The toxin CcdB poses a mixed chemical problem at this site. Greasy side chains on its strands and helices lie alongside polar loops bearing lysines and asparagines, so an antibody has to cover nonpolar surface without stranding charges or hydrogen-bonding groups away from water.

The target sequence is: MQFHIYRNGSKNKNYPYLVDVQSNLVDLLTTRVVIPLVHASYVQAKLAERICPIIEIEGESFILMTHEMASVDAAILREEVGSALPWRAEIKGAIDFLFDGF

The starting antibody Fv is: VH: QVQLQQSGPRLVRPSQTLSLTCAISGDSITSSLISWSWIRQSPSRGLEWLGRTYYNLLWKNDYAVSVKSRITVNPDTSRNQFTLQLNSVTPEDTALYYCARGEHYPFGAITYFDYWGQGTLVTVSS VL: QSALTQPASVSGSPGQSITISCTGTSSDIGGNDFVSWYQQHPDKAPKVLLYEVSERASGVSSRFSGSKSGNTASLTISGLQAEDQADYHCSSSVVLIGLVFGGGTKLTVL

Backbone model:
Amino acid sequence: MQFHIYRNGSKNKNYPYLVDVQSNLVDLLTTRVVIPLVHASYVQAKLAERICPIIEIEGESFILMTHEMASVDAAILREEVGSALPWRAEIKGAIDFLFDGF
Amino acid sequence: QVQLQQSGPRLVRPSQTLSLTCAISGDSITSSLISWSWIRQSPSRGLEWLGRTYYNLLWKNDYAVSVKSRITVNPDTSRNQFTLQLNSVTPEDTALYYCARGEHYPFGAITYFDYWGQGTLVTVSS
Amino acid sequence: QSALTQPASVSGSPGQSITISCTGTSSDIGGNDFVSWYQQHPDKAPKVLLYEVSERASGVSSRFSGSKSGNTASLTISGLQAEDQADYHCSSSVVLIGLVFGGGTKLTVL
Repeated sequence: MQFHIYRNGSKNKNYPYLVDVQSNLVDLLTTRVVIPLVHASYVQAKLAERICPIIEIEGESFILMTHEMASVDAAILREEVGSALPWRAEIKGAIDFLFDGF
Repeated sequence: QVQLQQSGPRLVRPSQTLSLTCAISGDSITSSLISWSWIRQSPSRGLEWLGRTYYNLLWKNDYAVSVKSRITVNPDTSRNQFTLQLNSVTPEDTALYYCARGEHYPFGAITYFDYWGQGTLVTVSS
Repeated sequence: QSALTQPASVSGSPGQSITISCTGTSSDIGGNDFVSWYQQHPDKAPKVLLYEVSERASGVSSRFSGSKSGNTASLTISGLQAEDQADYHCSSSVVLIGLVFGGGTKLTVL
């Protein structure tokens, strides 16, 4: 579901959560377009806040790695852990900036 | 069966741009879960990963911090090849340069390099 | 980023087992399981032996094995043979940066 946050079922432990950004009206049976979340403590360089907004999950800060957007097998979207709806405007802005530059 | 064939000049003057090309046969530069890297080797630094390009929804690039301000890695899908450009070279950039194919997990983690080019020794001197 | 630390050289006799260490930090070896090992003979490109800590690449002898504990990964070569004399490199993925290599270890077979 769009703007739901899921536990990452893949082997890449550096990205514990995935945000589904694909429209609920565009249902591809086997894949979803997602943006990974990285715990803020893992990032040693300042990232452009406009491209990589910060999302909070249970009081911890995660960085939305918009430039790492990927199509993944829906099977790696495990249990839902929360919603990114409070950051919808920031997420859409980051996606628009990635593709359009403004 | 996968083969990586390198080409490019072997002598570059300080402050100029080092340019190398890696031609891919037996695979596609847009292959899923595959990335295309440049790695160099010198006696003083050993092996150094420099950067990569790969395709998943978008063309993506990652560069080592030590060279990030000077490096560009470009894909060429029509020729099934990729290039290294390293600007403003100094004698410390003298090394044996390899291109390499790497497998990776979604979101860009490189797991290992299974195919390597033959190597190009590039000397940077006046 | 930070280089991985390997011993500069190790030696062993035919038939013995040897172990080469590779020590990093929580940002690389300690933070993920994307550790690989490469063998490099003189004047040749590196050849992958192991990936994901302990998985052998296609065609690699079961004499090569790998493990990891904390921030240190290990390559073990059992039943040492003359052709194992080479340089050995470890590598690890680094969060958001790509990959780093160790300084290399020269293995001498006596």

Residues are numbered sequentially along each chain, not by an antibody convention. All structures and outcomes here are computed predictions, plausible but unverified by experiment. Each mutant is built on, and compared with, the running best, initially the starting design.

## Mutant 1: light-chain 95

Swap light-chain valine 95 to phenylalanine, and the antibody is predicted to bind more readily. Valine, in CDR-L3, rests against target Asn14. The ring keeps that contact and reaches target Val38 and Tyr42, although light-chain Leu96 loses target Val43. Covering more nonpolar surface probably accounts for the gain, and the swap is carried forward.

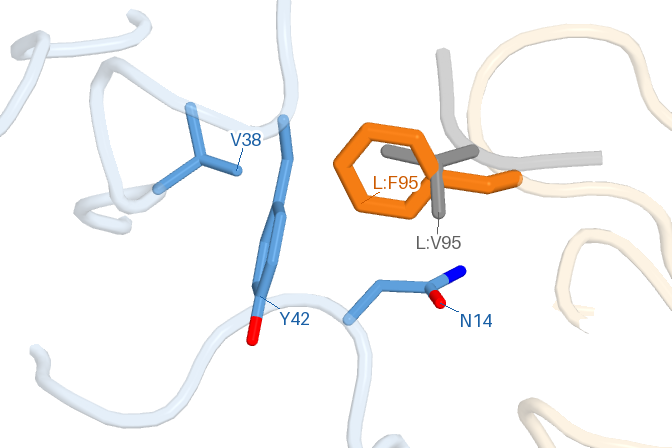
Light-chain valine 95 (gray) to phenylalanine (orange), with target Asn14, Val38 and Tyr42 in blue. These views use one predicted model apiece and draw its polar contacts as dashes; the description keeps to bonds found in a majority of the models.

## Mutant 2: heavy-chain 105

Changing heavy-chain tyrosine 105 to glycine greatly reduces predicted binding. This CDR-H3 tyrosine lies against target Lys11, whereas the mutant cannot be placed reliably on the target. Glycine removes the side chain and frees the backbone, either of which could unsettle the loop.

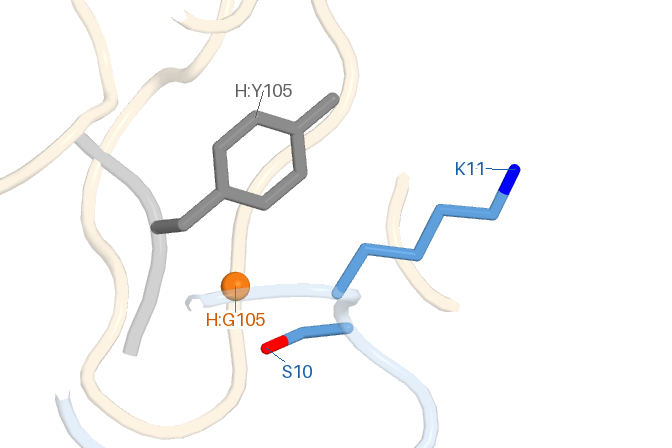
Heavy-chain tyrosine 105 to glycine, with target Ser10 and Lys11.

## Mutant 3: heavy-chain 56, 60 and 107

Together, heavy-chain asparagine 56 to aspartate, lysine 60 to leucine and phenylalanine 107 to lysine are predicted to weaken affinity sharply. Beforehand, heavy-chain Asn56 and Lys60 hydrogen-bond to the target backbone at Ser71 and Met69, respectively, and heavy-chain Phe107 occupies a hydrophobic patch. Afterward there is no dependable complex. Burying lysine is probably costly, but this mutant cannot apportion the blame.

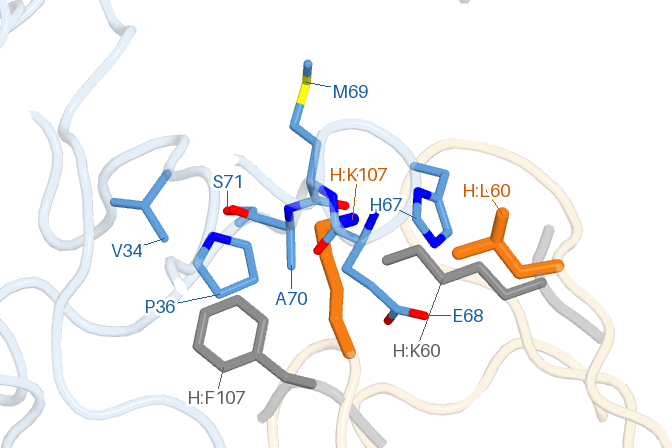
Heavy-chain phenylalanine 107 to lysine and lysine 60 to leucine, overlaid on the earlier pose near target Val34, Pro36 and Met69.

## Mutant 4: heavy-chain 107

With heavy-chain phenylalanine 107 to serine, modelled affinity falls steeply. The CDR-H3 ring nestles among target Tyr15, Leu18, Val34, Pro36, Ala70 and Val72, while serine yields no convincing bound arrangement. A small polar group presumably leaves this greasy hollow unfilled.

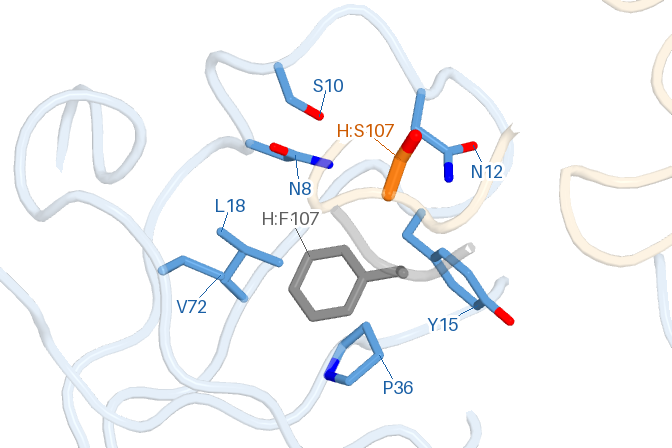
Heavy-chain phenylalanine 107 to serine, overlaid on the earlier pose near target Tyr15, Leu18, Pro36 and Val72.

## Mutant 5: heavy-chain 56

Swap heavy-chain asparagine 56 to aspartate, and the antibody is expected to bind far less readily. Asparagine, in CDR-H2, touches target Ala70 and hydrogen-bonds to the Ser71 backbone; the mutant's placement is uncertain. Aspartate has nearly the same shape, so the trouble may be a charge held close to the target backbone on a short side chain.

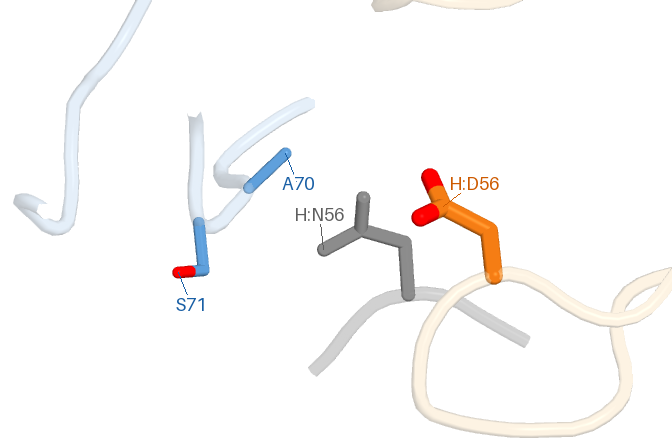
Heavy-chain asparagine 56 to aspartate, with target Ala70 and Ser71.

## Mutant 6: heavy-chain 60 and 107, light-chain 34

Combining heavy-chain lysine 60 to phenylalanine, heavy-chain phenylalanine 107 to tyrosine and light-chain phenylalanine 34 to aspartate greatly reduces predicted binding. The swaps remove an amine near target Met69, bring a hydroxyl to the hydrophobic patch and take a ring away from target Lys11 and Asn12. No trustworthy structure emerges, and any of them could contribute.

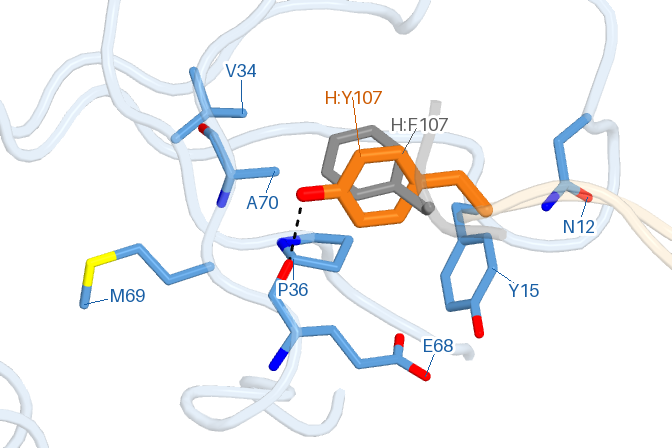
Heavy-chain phenylalanine 107 to tyrosine, with target Tyr15, Val34, Pro36 and Ala70.

## Mutant 7: heavy-chain 105

Heavy-chain tyrosine 105 to glutamate is predicted to enhance affinity greatly over the running best. Where tyrosine leans on target Lys11, glutamate sits against target Asn12 and hydrogen-bonds to it. Its charge may also suit this lysine-bearing loop.

Elsewhere, heavy-chain Leu58 gains target Leu98, heavy-chain Phe107 gains target Ile76, and light-chain Phe95 trades target Tyr42 for Tyr15. Some of the benefit may therefore come from the whole interface settling differently. Glutamate is carried forward.

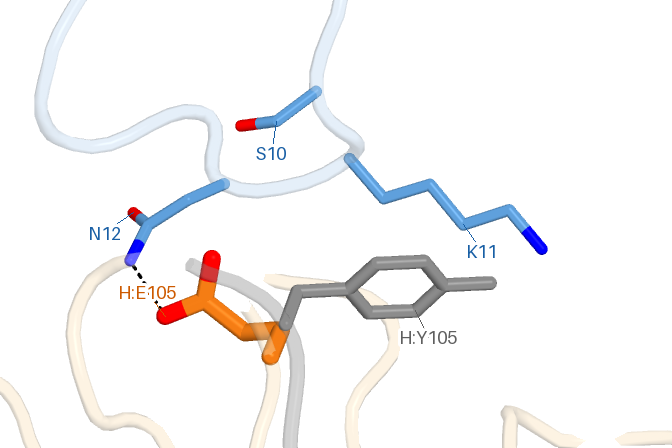
Heavy-chain tyrosine 105 to glutamate, with target Ser10, Lys11 and Asn12.

## Mutant 8: heavy-chain 105

With heavy-chain glutamate 105 to asparagine, computed affinity drops sharply. The complex with its hydrogen bond to target Asn12 gives way to an unreliable one. Asparagine can also form hydrogen bonds, but it is shorter and neutral, suggesting that glutamate's advantage lies in reach, charge or both.

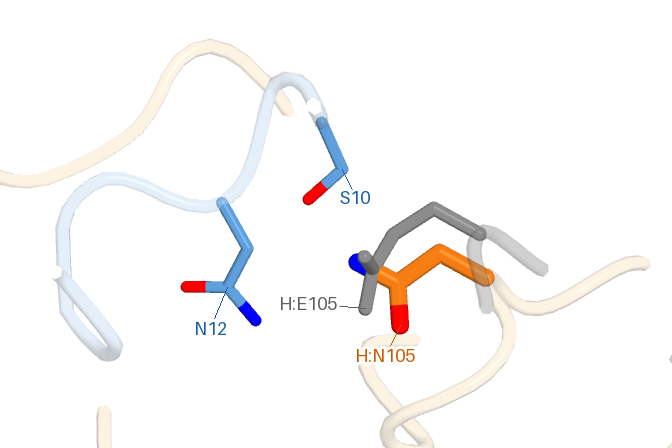
Heavy-chain glutamate 105 to asparagine, with target Ser10 and Asn12.

## Mutant 9: heavy-chain 56

Swap heavy-chain asparagine 56 to glutamate, and the antibody is predicted to bind about as before. Contact with target Ala70 survives, but the hydrogen bond to Ser71 goes. Heavy-chain Lys60 gains a bond to the target Glu68 backbone, heavy-chain Glu105 shifts from target Asn12 to Lys11, and heavy-chain Leu58 loses target Leu98.

Charge alone thus cannot explain the aspartate result; the longer glutamate may hold its carboxylate somewhere more comfortable. The running best keeps asparagine.

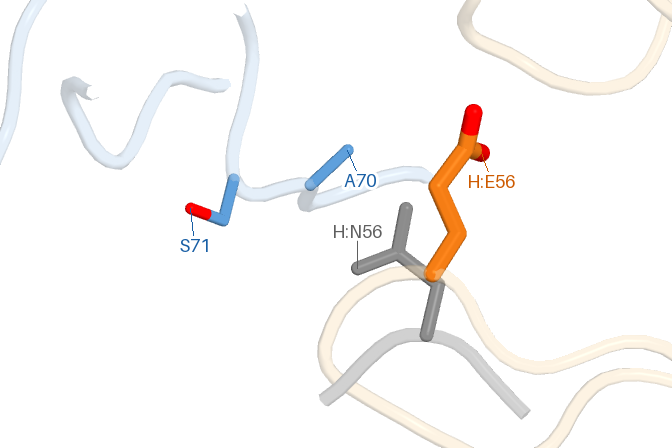
Heavy-chain asparagine 56 to glutamate, with target Ala70 and Ser71.

## Mutant 10: light-chain 95

Changing light-chain phenylalanine 95 to isoleucine reduces predicted binding. Isoleucine keeps target Asn14 and picks up Tyr42 but gives up Tyr15 and Val38. Heavy-chain Asp62 also comes near the similarly charged target Glu68. Since valine and isoleucine both trail phenylalanine, a broad ring seems to fit better than a branched chain.

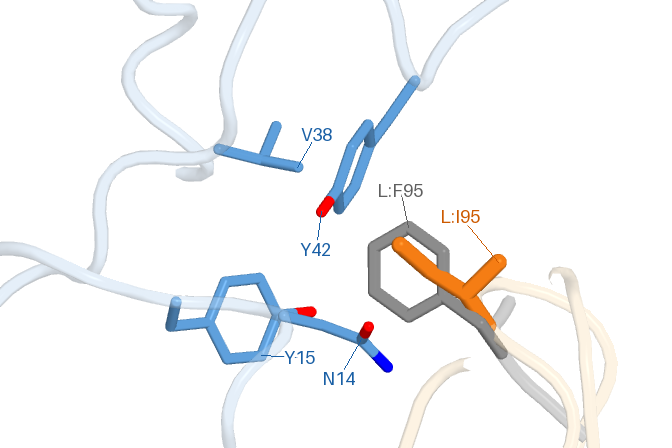
Light-chain phenylalanine 95 to isoleucine, with target Asn14, Tyr15, Val38 and Tyr42.

## Mutant 11: heavy-chain 107

Heavy-chain phenylalanine 107 to methionine is predicted to roughly preserve affinity. Methionine retains target Tyr15, Leu18 and Pro36 and adds Asn12, while losing Val34, Ala70, Val72 and Ile76. Heavy-chain Glu105 gains a hydrogen bond to target Ser10, and heavy-chain Asp62 approaches target Glu68. Unlike serine, methionine apparently supplies enough nonpolar bulk, but phenylalanine stays.

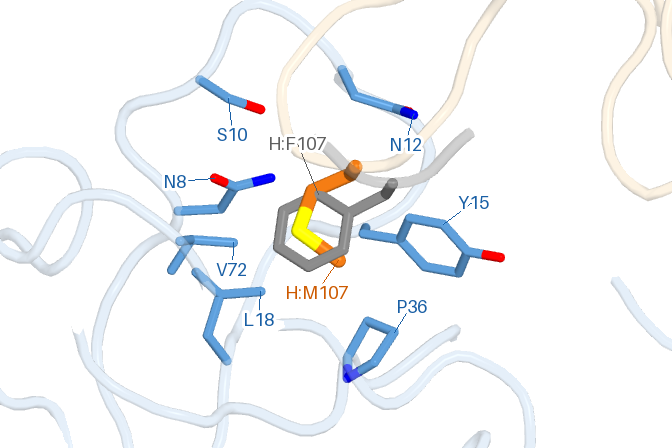
Heavy-chain phenylalanine 107 to methionine, with target Asn12, Tyr15, Leu18 and Pro36.

## Mutant 12: heavy-chain 60

With heavy-chain lysine 60 to arginine, modelled affinity holds about steady. Arginine keeps the hydrogen bond to the target backbone at Met69 and adds another at His67, with no evident benefit. Either long, positive side chain seems to serve, and lysine is retained.

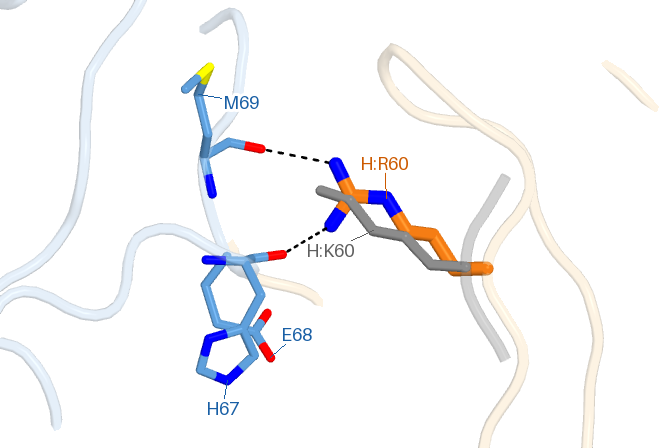
Heavy-chain lysine 60 to arginine, with target His67, Glu68 and Met69.

## Mutant 13: heavy-chain 32 and 58, light-chain 31

Swap heavy-chain serine 32 to arginine, heavy-chain leucine 58 to phenylalanine and light-chain glycine 31 to phenylalanine, and the antibody is predicted to bind more readily. The serine has no lasting contact, and the arginine only brushes target Thr31, Ser71, Val72 and Asp73. Heavy-chain Phe58 keeps target Phe99 but loses Leu98, while heavy-chain Asn56 settles against target Ser71.

In CDR-L1, glycine merely grazes target Lys13, whereas the new ring lies against Lys13, Asn14 and Tyr42. That added surface is a plausible source of the gain, but this mutant does not isolate it. All three swaps are carried forward.

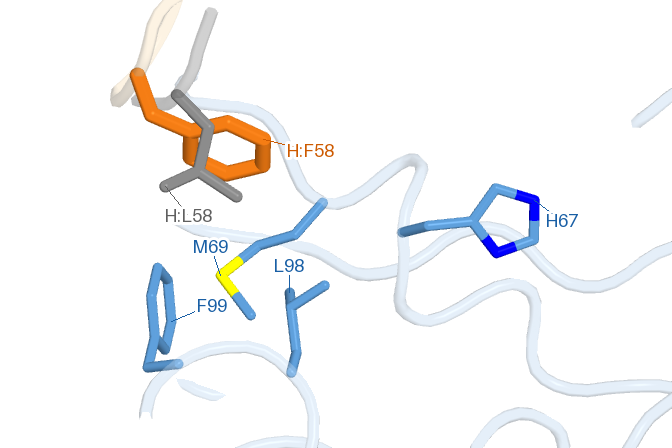
Heavy-chain leucine 58 to phenylalanine, with target His67, Met69, Leu98 and Phe99.

## Mutant 14: heavy-chain 32

Changing heavy-chain arginine 32 to glycine does essentially nothing to predicted binding. The glancing contacts around target Ser71 and Asp73 vanish without apparent cost, suggesting that the preceding gain comes from one or both phenylalanines. Arginine remains in the running best.

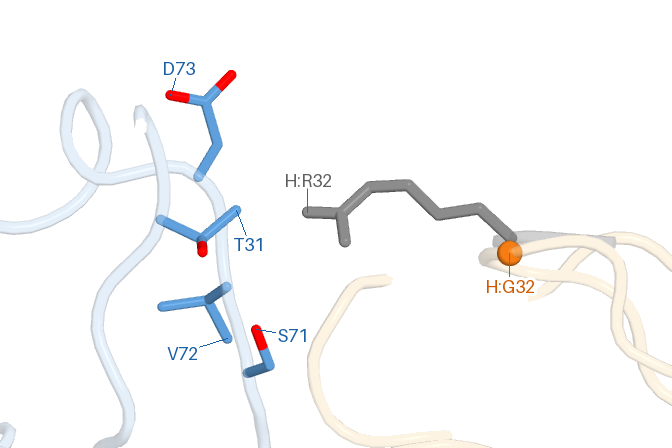
Heavy-chain arginine 32 to glycine, with target Thr31, Ser71, Val72 and Asp73.

## Mutant 15: heavy-chain 60

Heavy-chain lysine 60 to tyrosine is predicted to reduce affinity relative to the running best. Tyrosine still hydrogen-bonds to the target Met69 backbone, so the contacts do not explain the loss. Perhaps the positive charge shared by lysine and arginine matters near target Glu68.

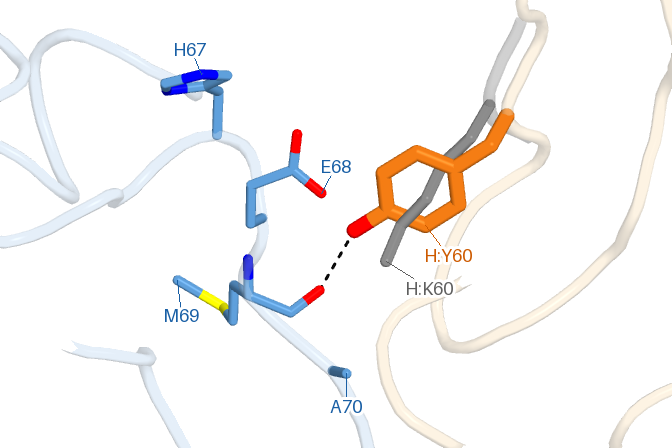
Heavy-chain lysine 60 to tyrosine, with target His67, Glu68, Met69 and Ala70.

## Mutant 16: heavy-chain 60

With heavy-chain lysine 60 to phenylalanine, computed affinity goes down. The ring cannot make the backbone hydrogen bond and only skims target His67, Glu68 and Met69. Heavy-chain Asn56 also loses its packing against target Ser71. As with tyrosine, a rigid, neutral ring appears a poor substitute for a flexible cation.

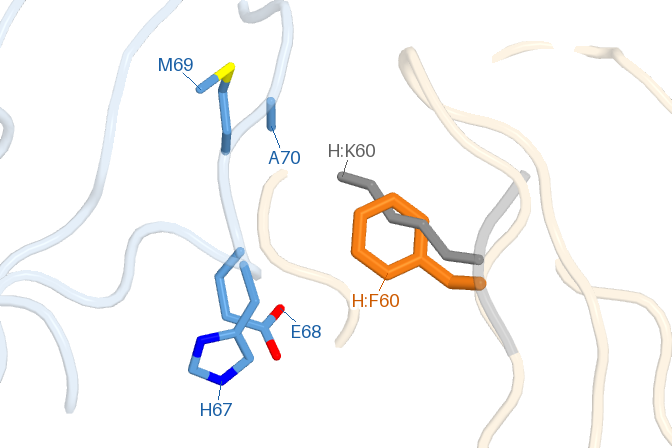
Heavy-chain lysine 60 to phenylalanine, with target His67, Glu68, Met69 and Ala70.

## Mutant 17: light-chain 52

Swap light-chain glutamate 52 to aspartate, and the antibody is expected to bind much as before. The shorter CDR-L2 acid keeps the salt bridge to target Lys11 and also rests against it. The flexible lysine probably absorbs the difference in length. Glutamate stays.

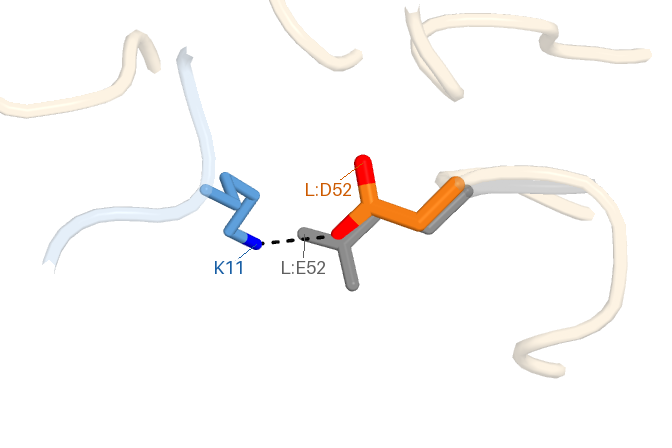
Light-chain glutamate 52 to aspartate, with target Lys11.

## Mutant 18: heavy-chain 56 and 109, light-chain 33

Combining heavy-chain asparagine 56 to threonine, heavy-chain alanine 109 to tyrosine and light-chain aspartate 33 to glutamate greatly reduces predicted binding. Beforehand, the asparagine bonds to the target Ser71 backbone, the alanine just reaches target Asn12, and the aspartate forms a salt bridge with target Lys13. The mutant has no reliable bound structure. A lost hydrogen bond, crowding by tyrosine or a displaced charge could each be responsible.

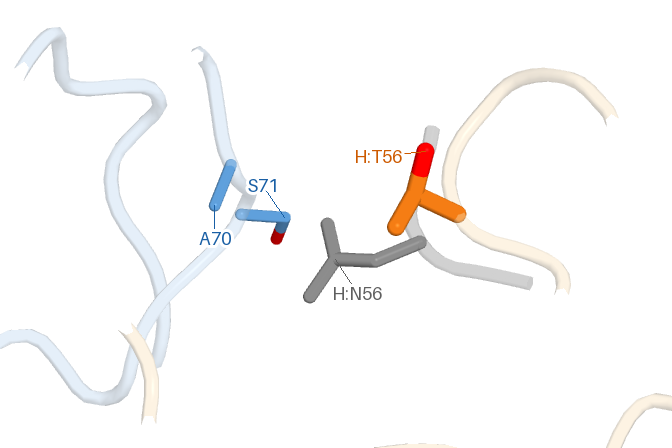
Heavy-chain asparagine 56 to threonine, overlaid on the earlier pose near target Ala70 and Ser71.

## The final design

Mutant 13 is the overall best, with a confidently modelled interface and far better predicted binding than the start. It carries heavy-chain Arg32, Phe58 and Glu105, and light-chain Phe31 and Phe95.

Its sequence is: VH: QVQLQQSGPRLVRPSQTLSLTCAISGDSITSRLISWSWIRQSPSRGLEWLGRTYYNLFWKNDYAVSVKSRITVNPDTSRNQFTLQLNSVTPEDTALYYCARGEHEPFGAITYFDYWGQGTLVTVSS VL: QSALTQPASVSGSPGQSITISCTGTSSDIGFNDFVSWYQQHPDKAPKVLLYEVSERASGVSSRFSGSKSGNTASLTISGLQAEDQADYHCSSSVFLIGLVFGGGTKLTVL

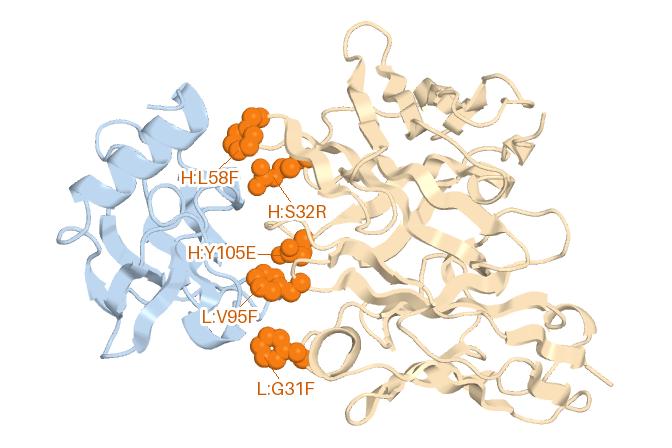
The final complex, with the target pale blue, the binder pale orange and side chains that differ from the start as orange spheres.

On the nonpolar part of CcdB, the predictions favor hydrophobic bulk: phenylalanine or methionine at heavy-chain 107, against target Tyr15, Leu18 and Pro36, and phenylalanine at light-chain 95, against target Val38. Rings at light-chain 31 and heavy-chain 58 are favored as a pair, their separate contributions unresolved.

On the polar loops, they favor glutamate at heavy-chain 105 beside target Asn12, either acid at light-chain 52 opposite target Lys11, and lysine or arginine at heavy-chain 60 by the target Met69 backbone. Heavy-chain 56, against target Ala70, accepts asparagine or glutamate, while heavy-chain 32 seems to matter little.

The predictions argue against serine at heavy-chain 107, glycine or asparagine at heavy-chain 105, aspartate at heavy-chain 56, aromatic rings at heavy-chain 60, and valine or isoleucine at light-chain 95.